The target is RuvC, a bacterial endonuclease that resolves Holliday junctions.

Target sequence: MYTILGVDPGSATTGYGIIKEEEDNIEYIASGVIAMGRNICRYERIKVIFLDLSRIVESFSPTHFAIEDVFYSKNPKSALVLGEARGAAILAASIANVPIHEYSPREVKQAVTGSGAAHKSQVSFMLKKLLGLSEPPANTDESDALAVAICHAFRRREWEGK

Starting binder, an 87-residue miniprotein: MTKQDLVAILRALLKGVKAMGEPNSHWLIMAILKAIRKYENRKGKQASDDDIEDVQEIVDLFEKYVKKVERRRARGGDGDDDDDDDN

Structure prediction before any mutation:
């Protein structure tokens, strides 16, 4: 039995999702966003992400941490901000000695929907089916984070089940 | 249509997915298993319109999966994995 924390770092918000994996089941535990105010400076944003994820790690005691890879951005400032958000999230897991796994956006889509080119709507549809939700999460950062966690669960099974 | 009928359909789909033996199939296997648990553990025997639609959506996923696998196999062994078409 594994508890997997998935994280989708973003420039304005950071999504998180927590699932429990058993032999023949995955189960939704929690999800949300780390919201940062419009007037919060960059340095305070890093602190908020680190402290909030540290609390999440402490509260849920995940056995694994899965995070989506940084996607190339044509805007250098946006890429830097995203890298800082990722760094803060990774540090929270690292300090707690939680194993860290990284997945590309294509890997996540492939694992959740069977297609690396899937649209966001198909990802949301599959989250509903895979987690037994009555509605998909309204916030896309939340959905993306849950998808990352599921990706880890299924990639681990593929490695072990073949 | 009863919930037991829905479970029977889902179990047939599960056997079909497993029999195809494709490596990237956990997403579909898990979706089917989740649906089986939903309906076999429910009290009451009649399926609602929403229950039937839920299962029909899984049937549609299975049909798309089968078509993708068959198209891949017809290309003469460019790998057994749907992922070979990804960029």
């Amino acid at each position: 039995m594994y508890t997997i924390l998935g994280v989708d770092p973003g420039s304005a918000t950071t999504g998180y999702g927590i699932i429990k994996e058993e032999e023949d089941n995955i189960e939704y535990i929690a999800s949300g966003v780390i919201a940062m105010g419009r007037n919060i400076c960059r340095y305070e944003r890093i602190k908020v992400i680190f402290l909030d994820l540290s609390r999440i790690v402490e509260s849920f005691s995940p056995t694994h941490f899965a995070i989506e890879d940084v996607f190339y951005s044509k805007n250098p400032k946006s890429a830097l901000v995203l890298g800082e958000a990722r760094g803060a999230a990774i540090l929270a897991a690292s300090i707690a000695n939680v194993p860290i796994h990284e997945y590309s956006p294509r890997e996540v889509k492939q694992a959740v929907t069977g297609s690396g080119a899937a649209h966001k709507s198909q990802v949301s549809f599959m989250l509903k089916k895979l987690l037994g939700l009555s509605e998909p999460p309204a916030n896309t950062d939340e959905s993306d984070a849950l998808a990352v966690a599921i990706c880890h669960a299924f990639r681990r099974r593929e490695w072990e089940g073949k | 249509m009863t919930k037991q009928d829905l479970v029977a359909i889902l179990r047939a789909l599960l056997k079909g997915v497993k029999a195809m033996g494709e490596p990237n199939s956990h997403w579909l296997i898990m979706a089917i298993l989740k649906a089986i648990r939903k309906y076999e553990n429910r009290k009451g025997k009649q399926a609602s319109d929403d229950d039937i639609e839920d299962v029909q959506e899984i049937v549609d996923l299975f049909e798309k999966y089968v078509k993708k696998v068959e198209r891949r196999r017809a290309r003469g062994g460019d790998g057994d994995d749907d992922d070979d078409d990804d960029n």

The site combines nonpolar target residues (V112, F125, M126, L130, F154) with a polar edge at D24 and N25 and the charged K129. The binder meets it mainly through helices 2 and 3. All structures and outcomes here are computational predictions, and none comes from an assay.

## Candidate 1: K45V

With K45V, the predicted interaction is essentially undisturbed. Neither lysine nor valine in this binder loop keeps contact with the target, and the starting design is retained.

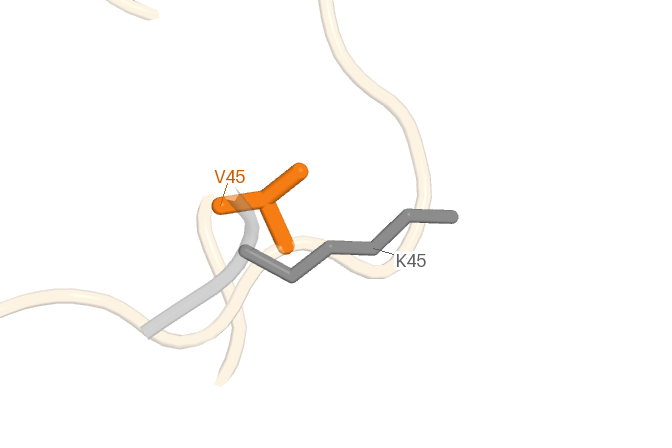
K45V, with no target residue nearby; close-ups show old side chains in gray, new ones in orange and target residues in blue. Each close-up shows one of several predicted models, with close polar atoms joined by dashes; the description keeps to bonds found in a majority of the models.

## Candidate 2: W27Q

Introduced into the starting design, W27Q produces a large loss in predicted binding. Binder W27, on helix 2, lies against target V112, T113, G114, M126 and F154, whereas the variant cannot be placed reliably. A smaller, polar glutamine probably cannot replace the broad nonpolar ring.

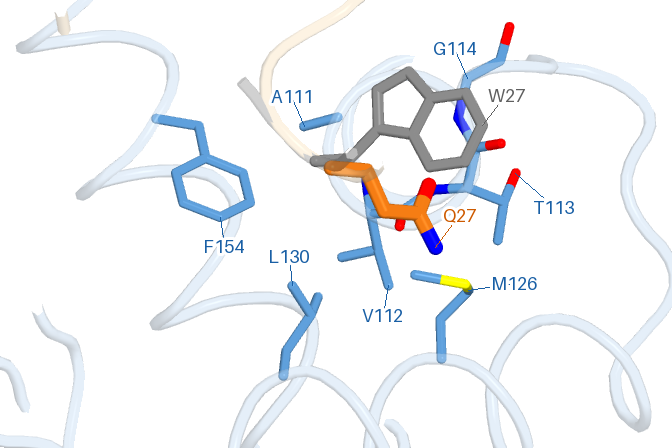
W27Q overlaid on the earlier pose, with target V112, M126 and F154.

## Candidate 3: Q4Y/P23L/D83S/N87A

Q4Y/P23L/D83S/N87A is predicted to render the binder more potent, and the variant becomes the best design so far. Binder position 4, on helix 1, and tail positions 83 and 87 have no lasting target contact before or after. Loop residue L23 only grazes target E158, as proline did, and binder W27 loses target F154. These contacts do not explain the gain, and no single swap can be credited.

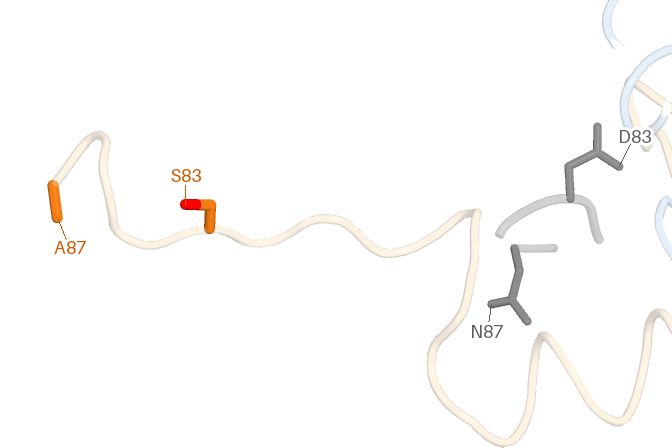
D83S and N87A, with the earlier binder overlaid on the new pose and no target residue nearby.

## Candidate 4: N24L

The N24L variant is predicted to bind less favorably than the best design so far. Binder loop residue N24 brushes target Q110, G114 and E158. Leucine presses more firmly on Q110 and E158, and binder H26 gains a hydrogen bond to the target K162 backbone. Despite the added contact, a nonpolar side chain may suit these polar neighbors poorly.

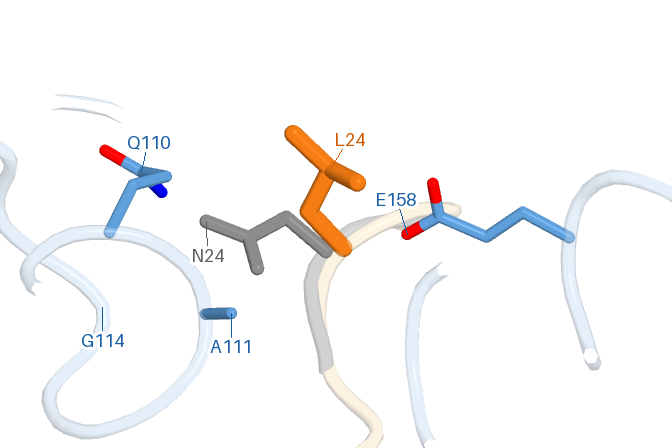
N24L beside target Q110, G114 and E158.

## Candidate 5: H26D

The modelled H26D complex is about as tight as that of the best design so far, and the swap is not kept. On binder helix 2, histidine touches target F154 and R157, while aspartate keeps only F154. The histidine's contact with R157 thus appears dispensable.

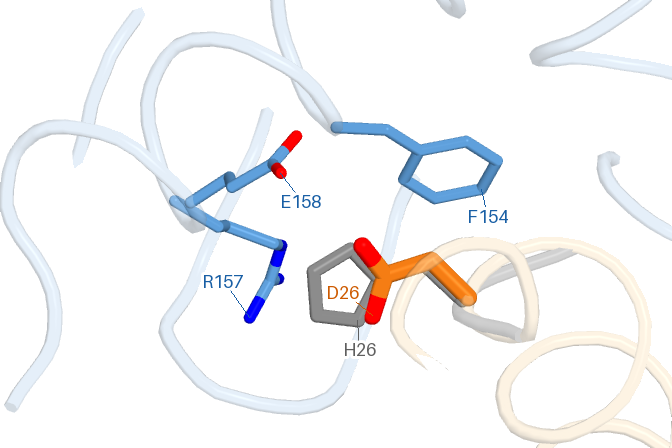
H26D beside target F154, R157 and E158.

## Candidate 6: K34L

In short, K34L is predicted to be much worse. Binder K34, on helix 2, hydrogen-bonds to target N25 and the I26 backbone while resting against L130 and L131. Leucine touches N25 and L130 but forms neither bond, and binder M30 loses target N25 and I26. Lysine probably fits because its carbon chain covers the leucines while its amine reaches polar partners.

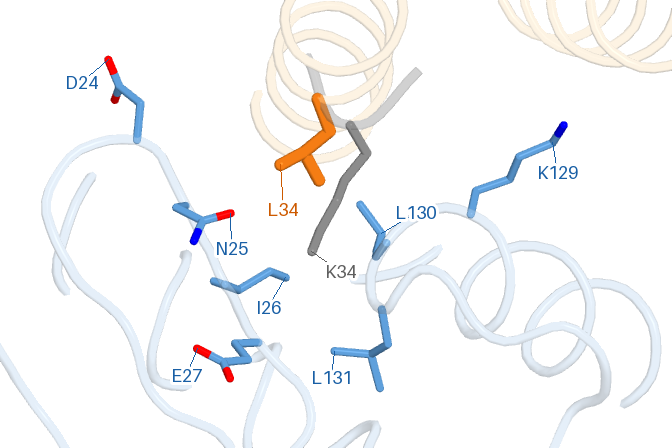
K34L among target N25, I26, L130 and L131.

## Candidate 7: W27L

Due to W27L, the predicted interaction is severely undermined. Binder W27 covers target V112, T113, G114 and M126, but with leucine no dependable binding arrangement emerges. Nonpolar character alone seems insufficient, suggesting that the ring's size and shape matter.

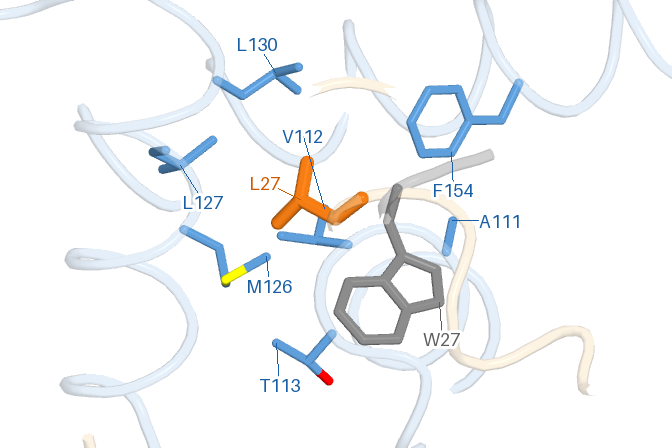
W27L near target V112, T113, M126 and F154.

## Candidate 8: A31L

Introduced into the best design so far, A31L produces a loss in computed binding. Alanine on binder helix 2 lightly touches target M126, K129 and L130, while leucine leans on K129. Binder W27 regains target F154, and binder K34 adds a hydrogen bond to the target L130 backbone. However, binder K34, E57 and L61 lose close contact with target L131, K129 and M126, respectively. The added bulk probably displaces its neighbors.

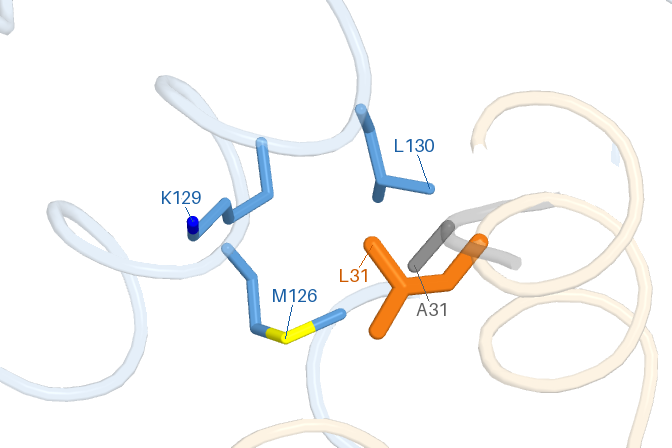
A31L facing target M126, K129 and L130.

## Candidate 9: W27Q

W27Q, now made in candidate 3, is expected to render the binder far less potent. The tryptophan's contacts with target V112 through G114 and M126 again give way to an uncertain placement, so the dependence holds in both backgrounds.

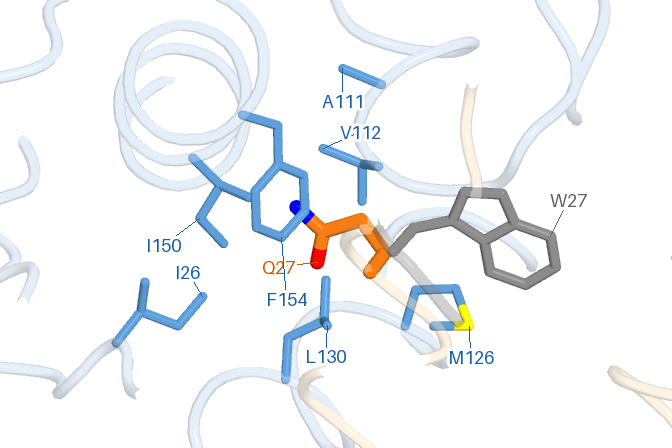
W27Q overlaid on the earlier pose, with target V112, M126, L130 and F154.

## Candidate 10: N24K

The N24K variant is predicted to bind more favorably and becomes the best design so far. Where asparagine skimmed target Q110, G114 and E158, lysine sits near target R155, a like charge that would normally repel it. Binder W27 recovers target F154. Lysine may suit this polar area better than leucine does, but the contacts do not clearly explain the gain.

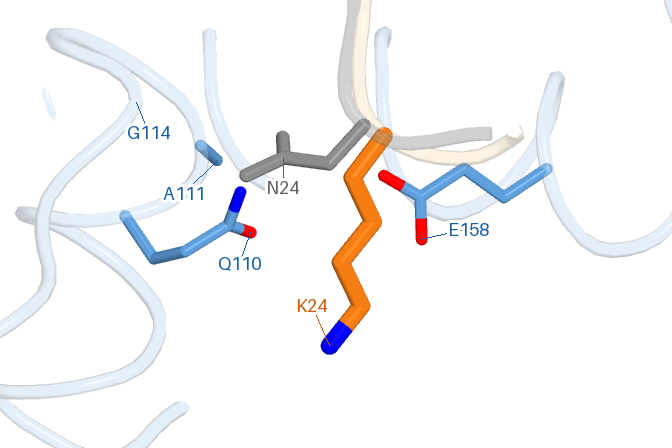
N24K beside target Q110, G114 and E158.

## Candidate 11: A31H

The A31H complex is predicted to be far weaker than that of the best design so far. Alanine sits lightly against target M126, K129 and L130, whereas the histidine variant has no trustworthy fit. Together with A31L, this suggests little room at binder position 31.

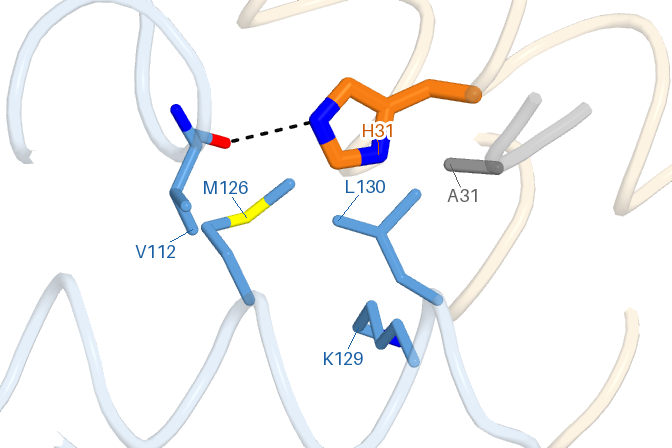
A31H near target V112, M126, K129 and L130.

## Candidate 12: L23R/D54S/E57D/L61Q

The prediction for L23R/D54S/E57D/L61Q is much worse. Beforehand, binder L23 touches target E158. On binder helix 3, D54 and E57 form salt bridges with target K129, E57 also meets target F125, and L61 covers F125 and M126. The variant's position is unresolved. Removing one acid, shortening another and making position 61 polar could each contribute.

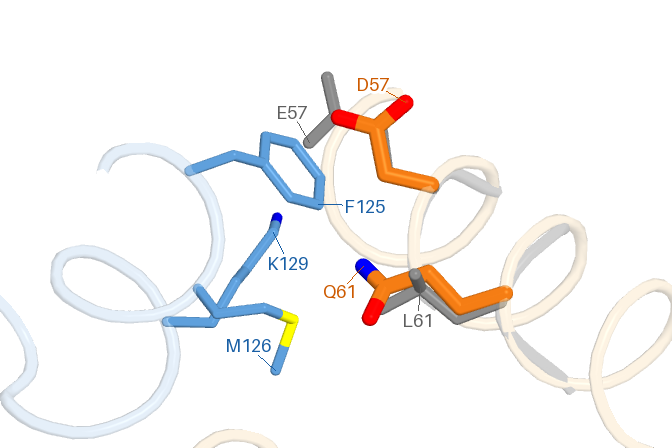
E57D and L61Q overlaid on the earlier pose, with target F125, M126 and K129.

## Candidate 13: A31K/R37A/E57Q/L61F

Due to A31K/R37A/E57Q/L61F, the modelled interaction is greatly weakened, with no reliable placement. Binder R37, on helix 2, hydrogen-bonds to target N25 and the D24 backbone, which an alanine side chain cannot do. The other swaps enlarge position 31, remove a charge paired with target K129 and put a ring where leucine met target F125 and M126. Their effects cannot be separated.

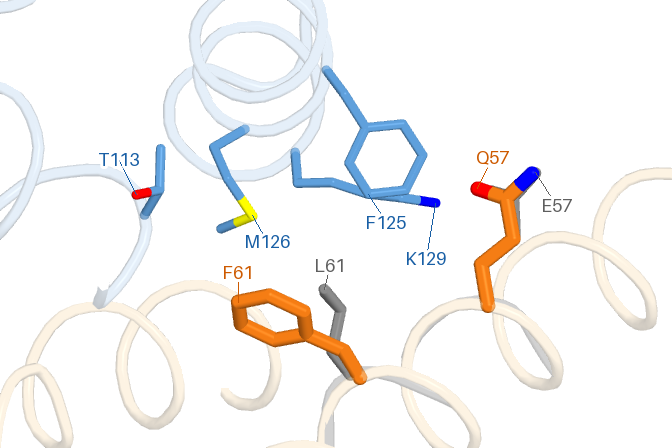
L61F and E57Q overlaid on the earlier pose, with target T113, F125, M126 and K129.

## Candidate 14: L23Y/R37Q/D54G/L61F

Introduced into the best design so far, L23Y/R37Q/D54G/L61F produces a large predicted loss, leaving the binder's orientation uncertain. Glutamine shortens the binder's reach toward target D24 and N25, and glycine cannot form a salt bridge with target K129. Aromatic rings replace the leucines facing target E158 and the F125 and M126 pair. Candidate 13 shares L61F, but neither variant isolates it.

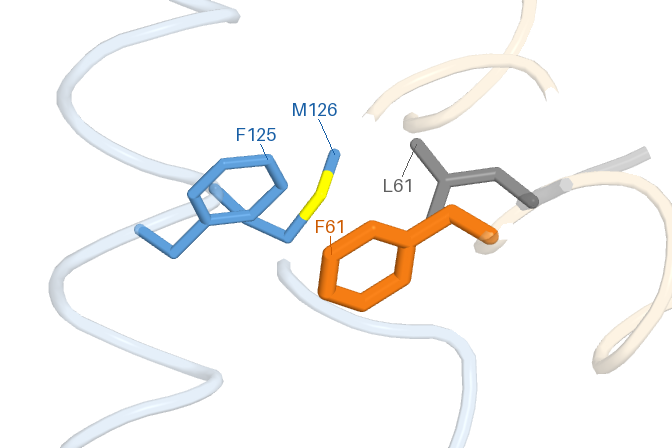
L61F beside target F125 and M126.

## Candidate 15: M30F

M30F is expected to render the binder more potent and is kept. On binder helix 2, methionine contacts target D24, N25, I26, L130 and F154. Phenylalanine retains these except L130 and adds R157. Its rigid, flat ring plausibly fits better against I26 and F154.

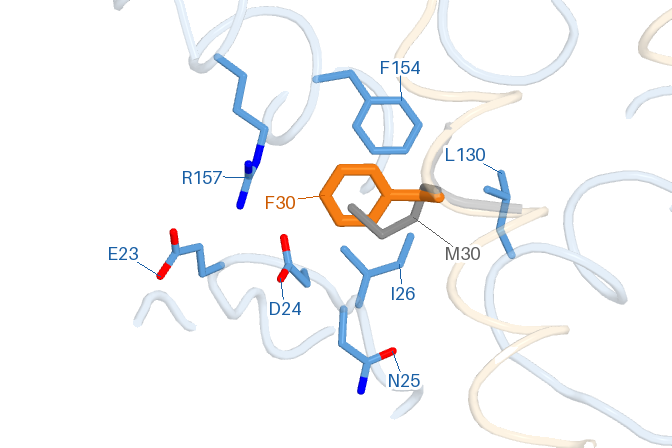
M30F among target D24, N25, I26, L130, F154 and R157.

## The final design

Candidate 15 is the best overall. It carries Q4Y/P23L/N24K/M30F/D83S/N87A and is predicted to bind far better than the starting design, with a confidently modelled interface.

Final sequence: MTKYDLVAILRALLKGVKAMGELKSHWLIFAILKAIRKYENRKGKQASDDDIEDVQEIVDLFEKYVKKVERRRARGGDGDDDSDDDA

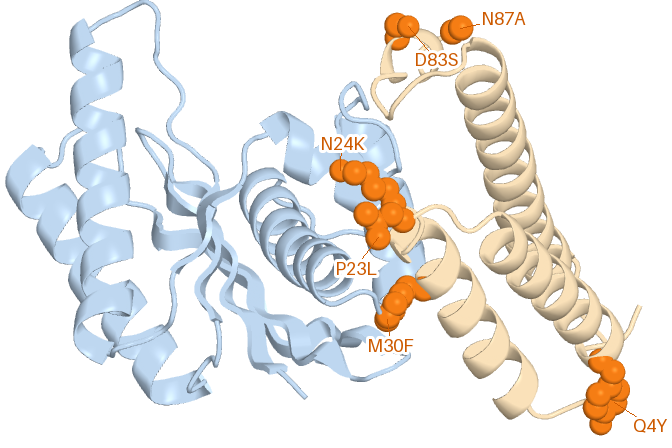
The final complex, with the target in pale blue, the binder in pale orange and side chains that differ from the start as orange spheres.

## What the target wants

The predictions favor an interface centered on binder helix 2. It needs tryptophan at 27 against target V112, M126 and F154, and lysine at 34 to hydrogen-bond with target N25 and I26. Phenylalanine is preferred over methionine at 30, and alanine over larger residues at 31. Lysine is the best residue tried at loop position 24, while position 26 tolerates histidine or aspartate.

Binder R37 at the target's polar edge, D54 and E57 around target K129, and L61 over target F125 and M126 appear worth keeping, although they were changed only in groups. In the final model, binder K68 hydrogen-bonds to the target G114 backbone, and tail residues D82 and D85 engage target R106 and S115, respectively, but none of these binder positions was varied.

The predictions argue against a smaller side chain at binder position 27, added bulk at 31, and leucine at 24 or 34.